The target is a rhodanese-like domain-containing protein from Culicoidibacter larvae, and the sequence here may be a single domain of it.

Target sequence: MTIQDVLRHIESASTNDAELIDVREKDEFEAGHVPGSRNVPLMGVLLNPDNFFDKAKTYYLICESGGRSLCGAEHLHELGFQVINVLGGMEAYWNYIGKRSQA

The site is mostly helical. Target Leu42, Met43, Leu46 and Leu47 form a hydrophobic patch, beside a stretch running from Gly67 and Arg68 through Cys71 to Glu74, Glu78 and Leu79. A loop contributes Glu25.

The starting design is an 80-residue minibinder: SLEEEVKELKKKLKKEKDPIDRGVILMQLDRAYYYSEEPKKYEKESEKYLNKMIKVFSKADGVDEKELRKAILKPPKKFQ

This is the structural model for those sequences.
Amino acid sequence: MTIQDVLRHIESASTNDAELIDVREKDEFEAGHVPGSRNVPLMGVLLNPDNFFDKAKTYYLICESGGRSLCGAEHLHELGFQVINVLGGMEAYWNYIGKRSQA
Amino acid sequence: SLEEEVKELKKKLKKEKDPIDRGVILMQLDRAYYYSEEPKKYEKESEKYLNKMIKVFSKADGVDEKELRKAILKPPKKFQ
């Protein structure tokens, strides 16, 4: 799912139905992230998923370029969570935002 | 093919310096062999990369290797 489609879906949904999860490290997240996203570093996703996620919600996972988030999404999917990997990660997000500002 | 996938992953691994991203590539290598059409043929390669992945993640994050191994489950069939 592309970052543009994910952002459109999150904008139309309540925070109870869907959430954007940034699986990068805390320092990466603090340096810049998608507004409204929640930081759950990959190791937390792998080791303690029930602490952060509810099987009734849909989660969109984002990382820098898609590798970490795919890893996390596959893990959560195996456990029965509703998850979608964001293609291209933060790289795609910054490119999308940059193109919008250049209109 | 498995051979092309493994070759590309090994190439990425040689270039990657970030410990977490290296661990992810090693996990992808393990899963490529584990979910191949001939998983018994590549059982030693799968185990090799699983062990490397565990060590890299454990060192990078300080997580106990036993707990990490238990947490990273592989289903008997391919993830779809």

Its helix 2 faces target Arg68, Cys71, Glu74 and Glu78. Helix 3, the following loop and helix 4 cover target Met43 and Leu47, and helix 4 continues toward Glu78. Each design makes one swap in the running best, initially this sequence. All structures and binding effects here come from computation, and none has been measured.

## Design 1: Phe57→Glu

With Phe57→Glu, the binder is predicted to hold the target far more loosely. Binder Phe57, in helix 3, rests against target Met43, and the variant has no reliable pose. A charged carboxylate is probably a poor substitute for an aromatic ring against methionine's greasy side chain.

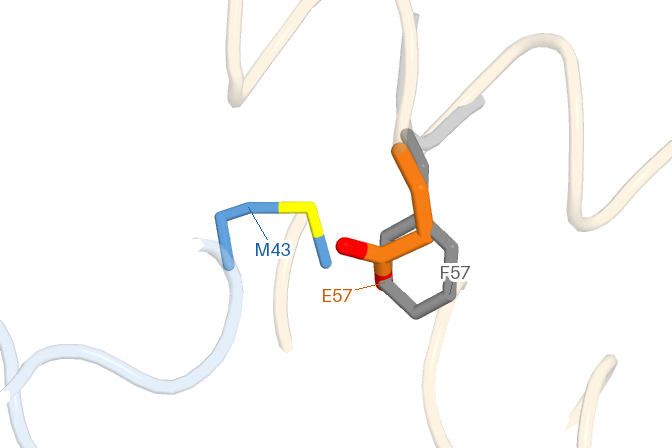
Phe57→Glu beside target Met43, with the variant laid onto the earlier pose, the old side chain gray, the new one orange and the target's residue blue. These views use one predicted model apiece and draw its polar contacts as dashes; the discussion ignores those that don't recur across predictions.

## Design 2: Val63→Met

Our model estimates that Val63→Met diminishes binding. Binder Val63 sits in the loop after helix 3 and touches target Leu47. With methionine, the complex cannot be placed with confidence. Both residues are hydrophobic, so the longer, more flexible chain may simply fit less well than compact valine.

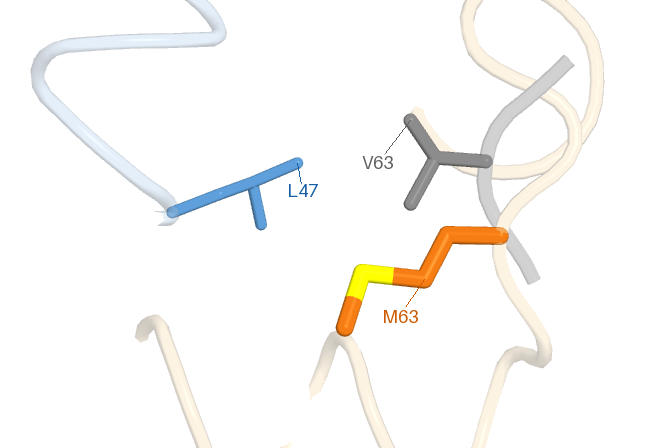
Val63→Met next to target Leu47.

## Design 3: Ile72→Trp

Grafting Ile72→Trp onto the running best loosens its predicted grip. Binder Ile72, in helix 4, only grazes target Leu46. The variant's pose is uncertain, but a plausible reading is that this light contact leaves too little room for an indole ring.

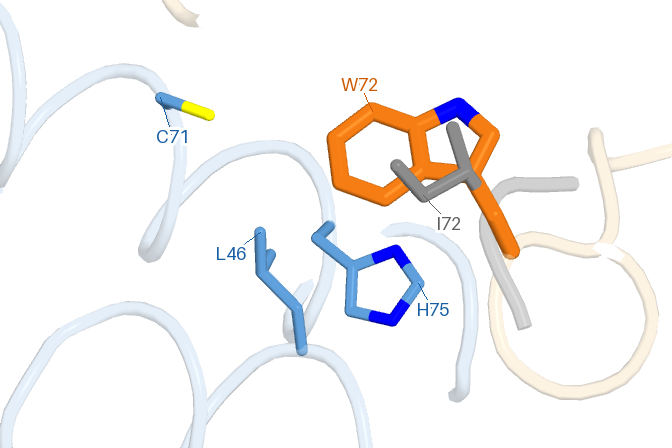
Ile72→Trp with target Leu46, Cys71 and His75.

## Design 4: Leu73→Ile

In the presence of Leu73→Ile, computed binding appears essentially unaffected. Binder Leu73, in helix 4, brushes target Glu78, while isoleucine makes no consistent contact. So marginal an interaction seems to matter little. The swap is not kept.

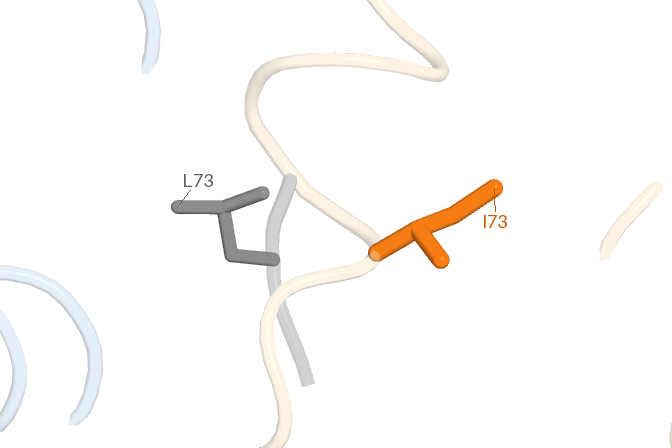
Leu73→Ile, with no target residue close enough to be drawn.

## Design 5: Ile20→Val

The binder carrying Ile20→Val is expected to bind more loosely. Binder Ile20, in helix 2, leans on target Arg68, whose long side chain offers nonpolar surface as well as charge. Valine is one carbon shorter and may fill this space inadequately, though no trustworthy pose emerges to confirm that.

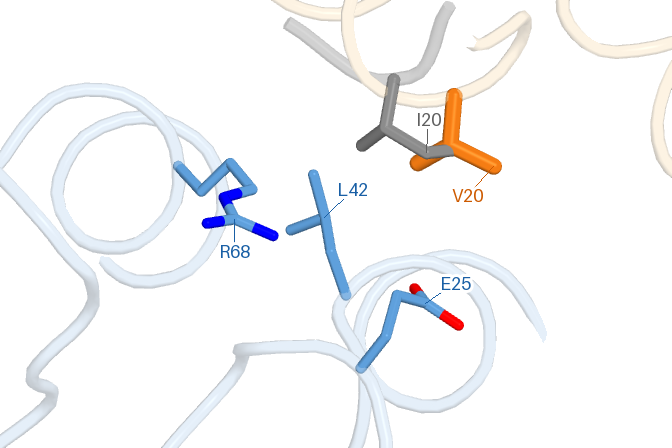
Ile20→Val among target Glu25, Leu42 and Arg68.

## Design 6: Ala71→His

By our model's estimate, Ala71→His weakens binding. Binder Ala71 puts its methyl group from helix 4 against target Leu47. The variant does not settle into a convincing pose, and a large polar ring probably crowds this close approach.

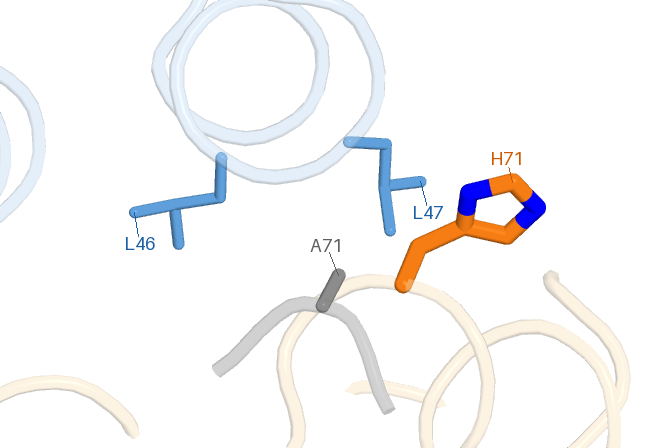
Ala71→His beside target Leu46 and Leu47.

## Design 7: Val24→Ile

Adding Val24→Ile to the running best greatly loosens its modelled grip. Binder Val24, in helix 2, nestles against target Arg68 and Cys71, and with isoleucine the pose becomes unreliable. So large a penalty for one extra carbon suggests that the helices meet here with almost no space to spare.

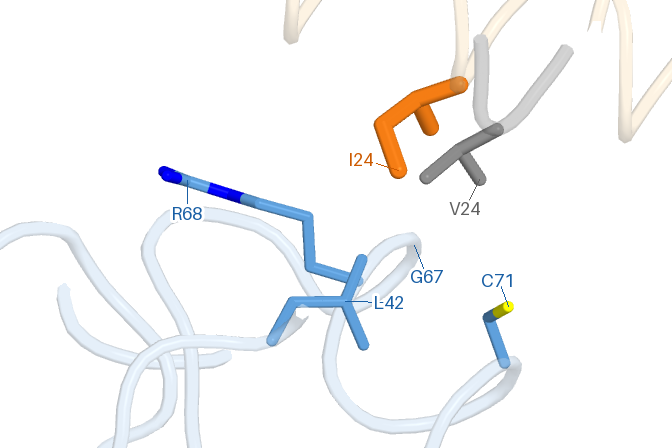
Val24→Ile among target Leu42, Gly67, Arg68 and Cys71.

## Design 8: Ile20→Leu

With Ile20→Leu present, predicted binding appears about the same. Binder residue 20 shifts its packing from target Arg68 to Glu25, and binder Ile72 now sits against target Leu46. Since leucine is tolerated and valine is not, side-chain size may matter more here than the particular partner. The running best retains Ile20.

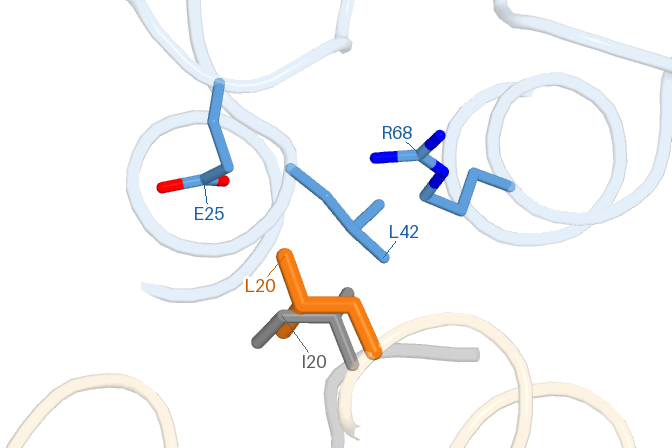
Ile20→Leu among target Glu25, Leu42 and Arg68.

## Design 9: Leu68→Thr

Leu68→Thr gives a binder predicted to hold the target more loosely. Binder Leu68, in helix 4, makes a leucine-to-leucine contact with target Leu47. Threonine is shorter and partly polar, so it likely covers the patch less well, although the variant's placement is too uncertain to tell.

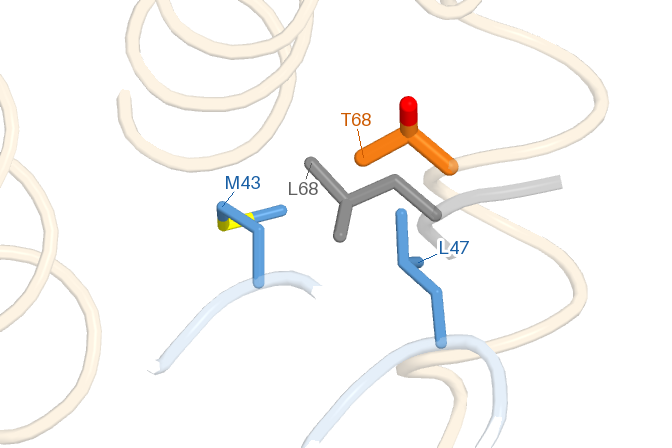
Leu68→Thr facing target Met43 and Leu47.

## Design 10: Phe79→Ile

Our model estimates that Phe79→Ile leaves binding about unchanged. Binder Phe79, at the end of helix 4, lies against target Glu74 and His77. Isoleucine has no lasting contact, while binder Arg31 gains packing against target Glu74. Either that compensates or the ring contributes little. Phe79 stays.

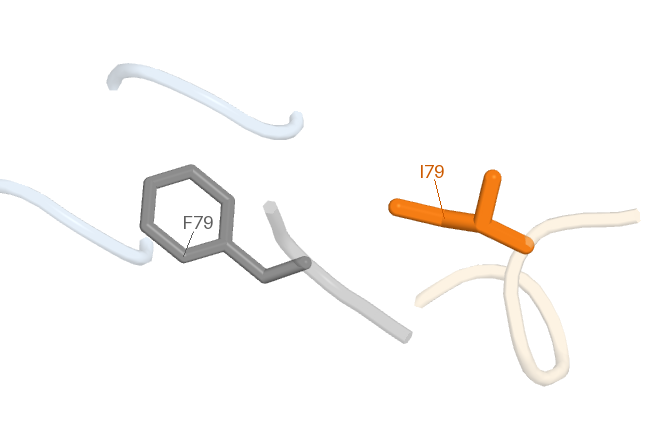
Phe79→Ile, with the old binder laid onto the new pose and no target residue near enough to be drawn.

## Design 11: Leu68→Ala

Grafting Leu68→Ala onto the running best sharply loosens its computed grip. Alanine removes most of the binder side chain that meets target Leu47, and no dependable pose results. It fares worse than threonine despite being nonpolar, which suggests that the position needs hydrophobic bulk and suffers more as the side chain shrinks.

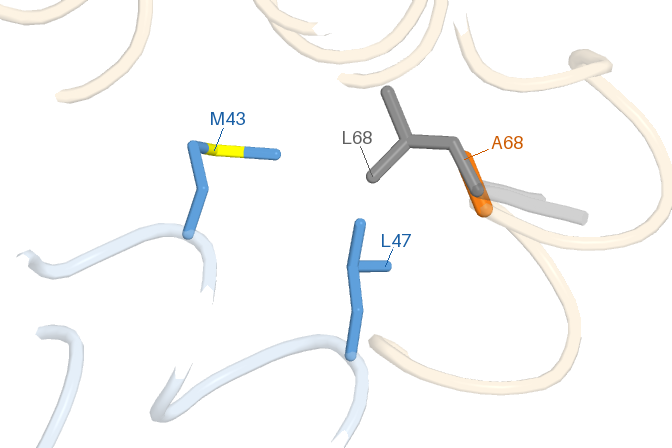
Leu68→Ala facing target Met43 and Leu47.

## Design 12: Asp21→Tyr

In the presence of Asp21→Tyr, modelled binding appears greatly diminished. Binder Asp21, in helix 2, forms a salt bridge with target Arg68. Tyrosine cannot supply that negative charge and is much bulkier. The variant's pose is unresolved, so lost charge pairing and crowding are both possible causes.

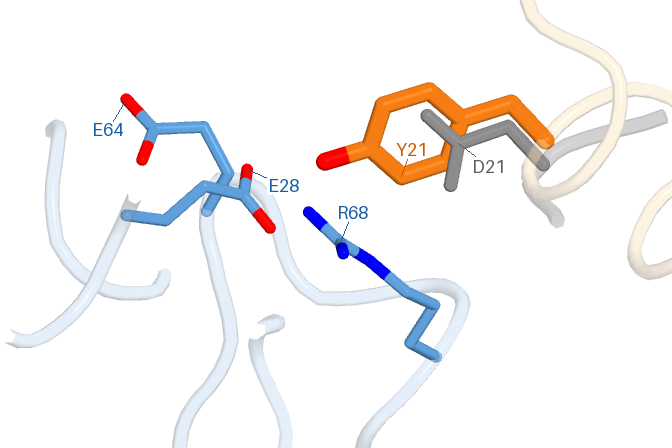
Asp21→Tyr near target Glu28, Glu64 and Arg68, with the variant laid onto the earlier pose.

## Design 13: Pro75→Ala

With Pro75→Ala, the binder is predicted to hold the target more tightly. Binder residue 75, in helix 4, touches target Glu78 both before and after. The gains lie elsewhere: binder Val24 reaches target Gly67, binder Gln28 meets target Cys71, and binder Ile72 meets target Leu46. Proline lacks the amide hydrogen used in helical hydrogen bonding, so alanine may let helix 4 relax and the binder seat more closely. This design becomes the running best.

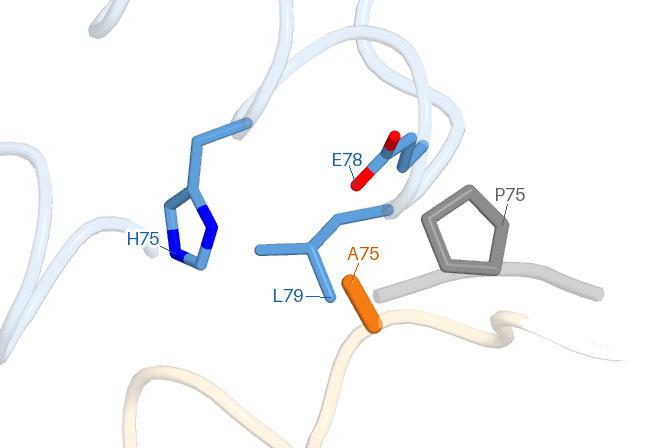
Pro75→Ala near target His75, Glu78 and Leu79, with the old binder laid onto the new pose.

## Design 14: Tyr35→Leu

Our model estimates that Tyr35→Leu makes no real difference to binding. In the running best, binder Tyr35 in helix 2 hydrogen-bonds to target Glu78. Leucine has no stable contact, but binder Tyr34 takes up a hydrogen bond to that glutamate, perhaps covering the loss. Binder Val24 also loses touch with target Gly67, as does binder Pro76 with target Glu78. The swap is set aside.

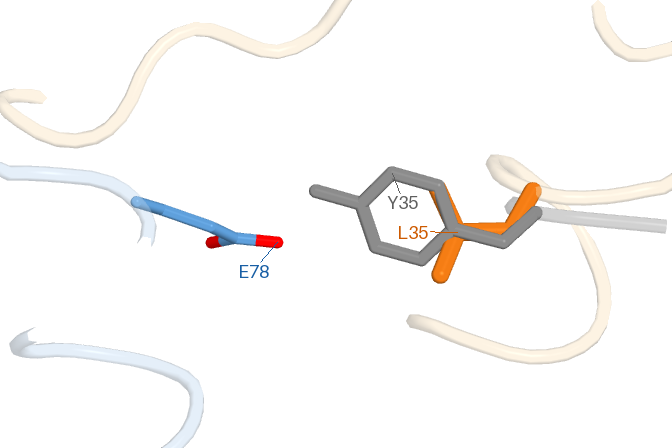
Tyr35→Leu beside target Glu78.

## Design 15: Pro76→Arg

Grafting Pro76→Arg onto the running best improves its predicted grip. Binder Pro76, in helix 4, rests on target Glu78, yet arginine makes no persistent target contact, so there is no salt bridge to credit. Binder Val63 gains target Met43, while binder Ile72 loses target Leu46. These contacts do not clearly explain the gain, which could reflect removing another helical proline or adding positive charge near an acidic surface. The swap joins Ala75 in the running best.

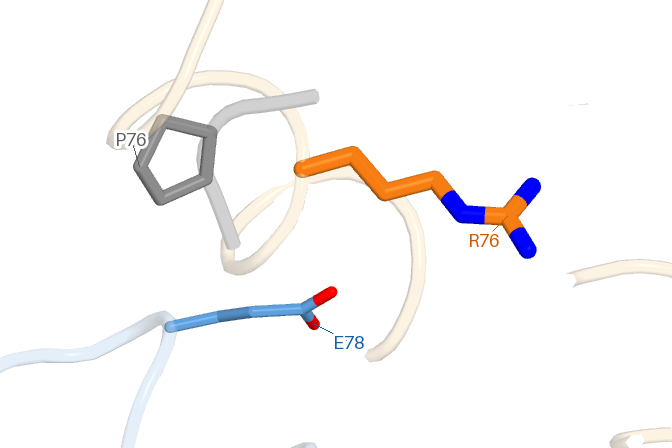
Pro76→Arg beside target Glu78.

## Design 16: Ala71→Thr

In the presence of Ala71→Thr, computed binding appears about unchanged. Like alanine, binder Thr71 touches target Leu47. It also packs against target His75 and hydrogen-bonds to both His75 and the backbone of target Leu46. Burying a hydroxyl costs it contact with water, which may cancel what the new bonds earn. Set against histidine, the result suggests that modest size is tolerated here even with some polarity. Ala71 remains.

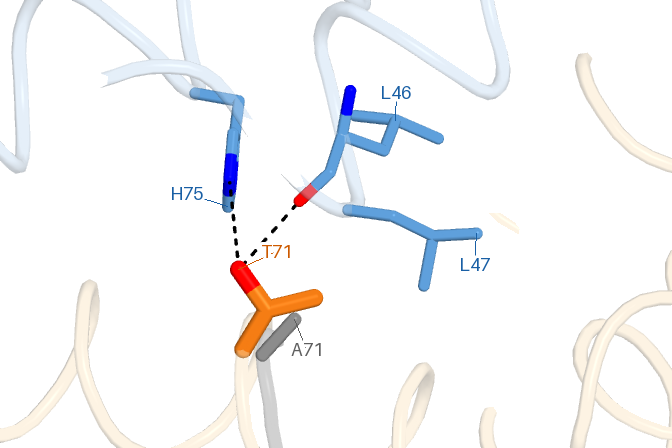
Ala71→Thr among target Leu46, Leu47 and His75.

## Design 17: Lys78→Ala

The binder carrying Lys78→Ala is expected to bind more tightly. Binder Lys78, in helix 4, lies against target Leu79 but brings its positive charge close to target Lys55. Alanine only skims target Glu78 and Leu79, so relief of repulsion is a likelier explanation than better packing. This swap is carried forward.

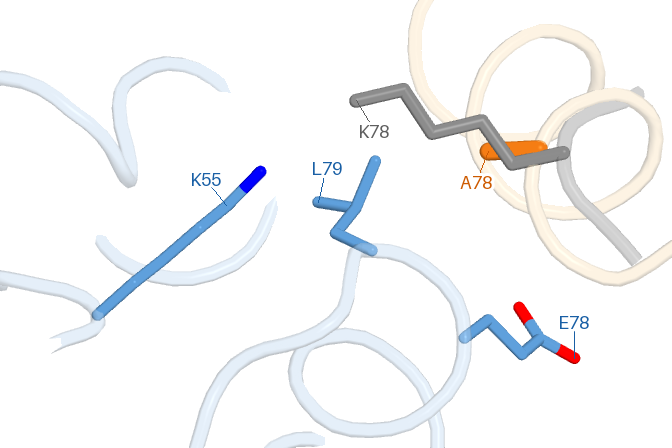
Lys78→Ala near target Lys55, Glu78 and Leu79.

## The final design

The best design overall combines Pro75→Ala, Pro76→Arg and Lys78→Ala, all toward the end of helix 4. It is predicted to bind far better than the start, and its interface is modelled with confidence.

Final sequence: SLEEEVKELKKKLKKEKDPIDRGVILMQLDRAYYYSEEPKKYEKESEKYLNKMIKVFSKADGVDEKELRKAILKARKAFQ

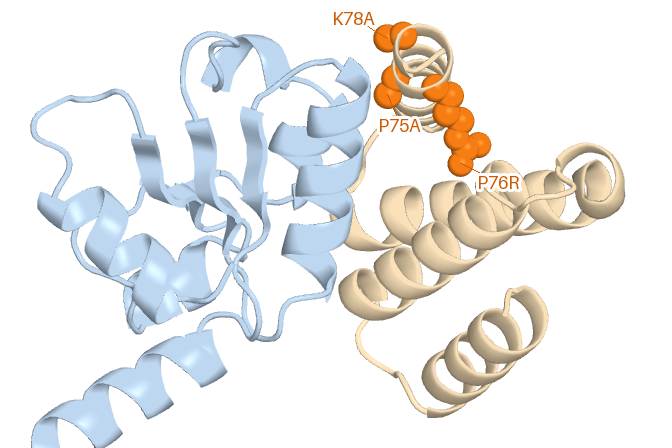
The whole final complex, with the target pale blue, the binder pale orange and the side chains that differ from the start as orange spheres.

## What this target wants

The predictions favor well-fitted hydrophobic cover over target Met43, Leu46 and Leu47. On the binder, that means phenylalanine at 57, compact valine at 63, a full-sized leucine at 68 and a small residue, alanine or threonine, at 71. They disfavor glutamate at 57, a shorter chain at 68, and the larger residues tried at 63, 71 and 72.

Around target Gly67, Arg68 and Cys71, the predictions favor isoleucine or leucine at binder position 20, aspartate at 21 to pair with the arginine, and valine at 24, where even isoleucine seems too large. Binder Arg31 forms salt bridges with target Glu74 and Glu78 in both the starting and final models, though no swap tests its importance. Binder positions 35, 73 and 79 each tolerate the one substitution tried.

Near target Glu78 and Leu79, the predictions favor alanine at binder position 75, arginine at 76 and alanine at 78. They argue against prolines in this part of helix 4 and against a positive charge placed close to target Lys55.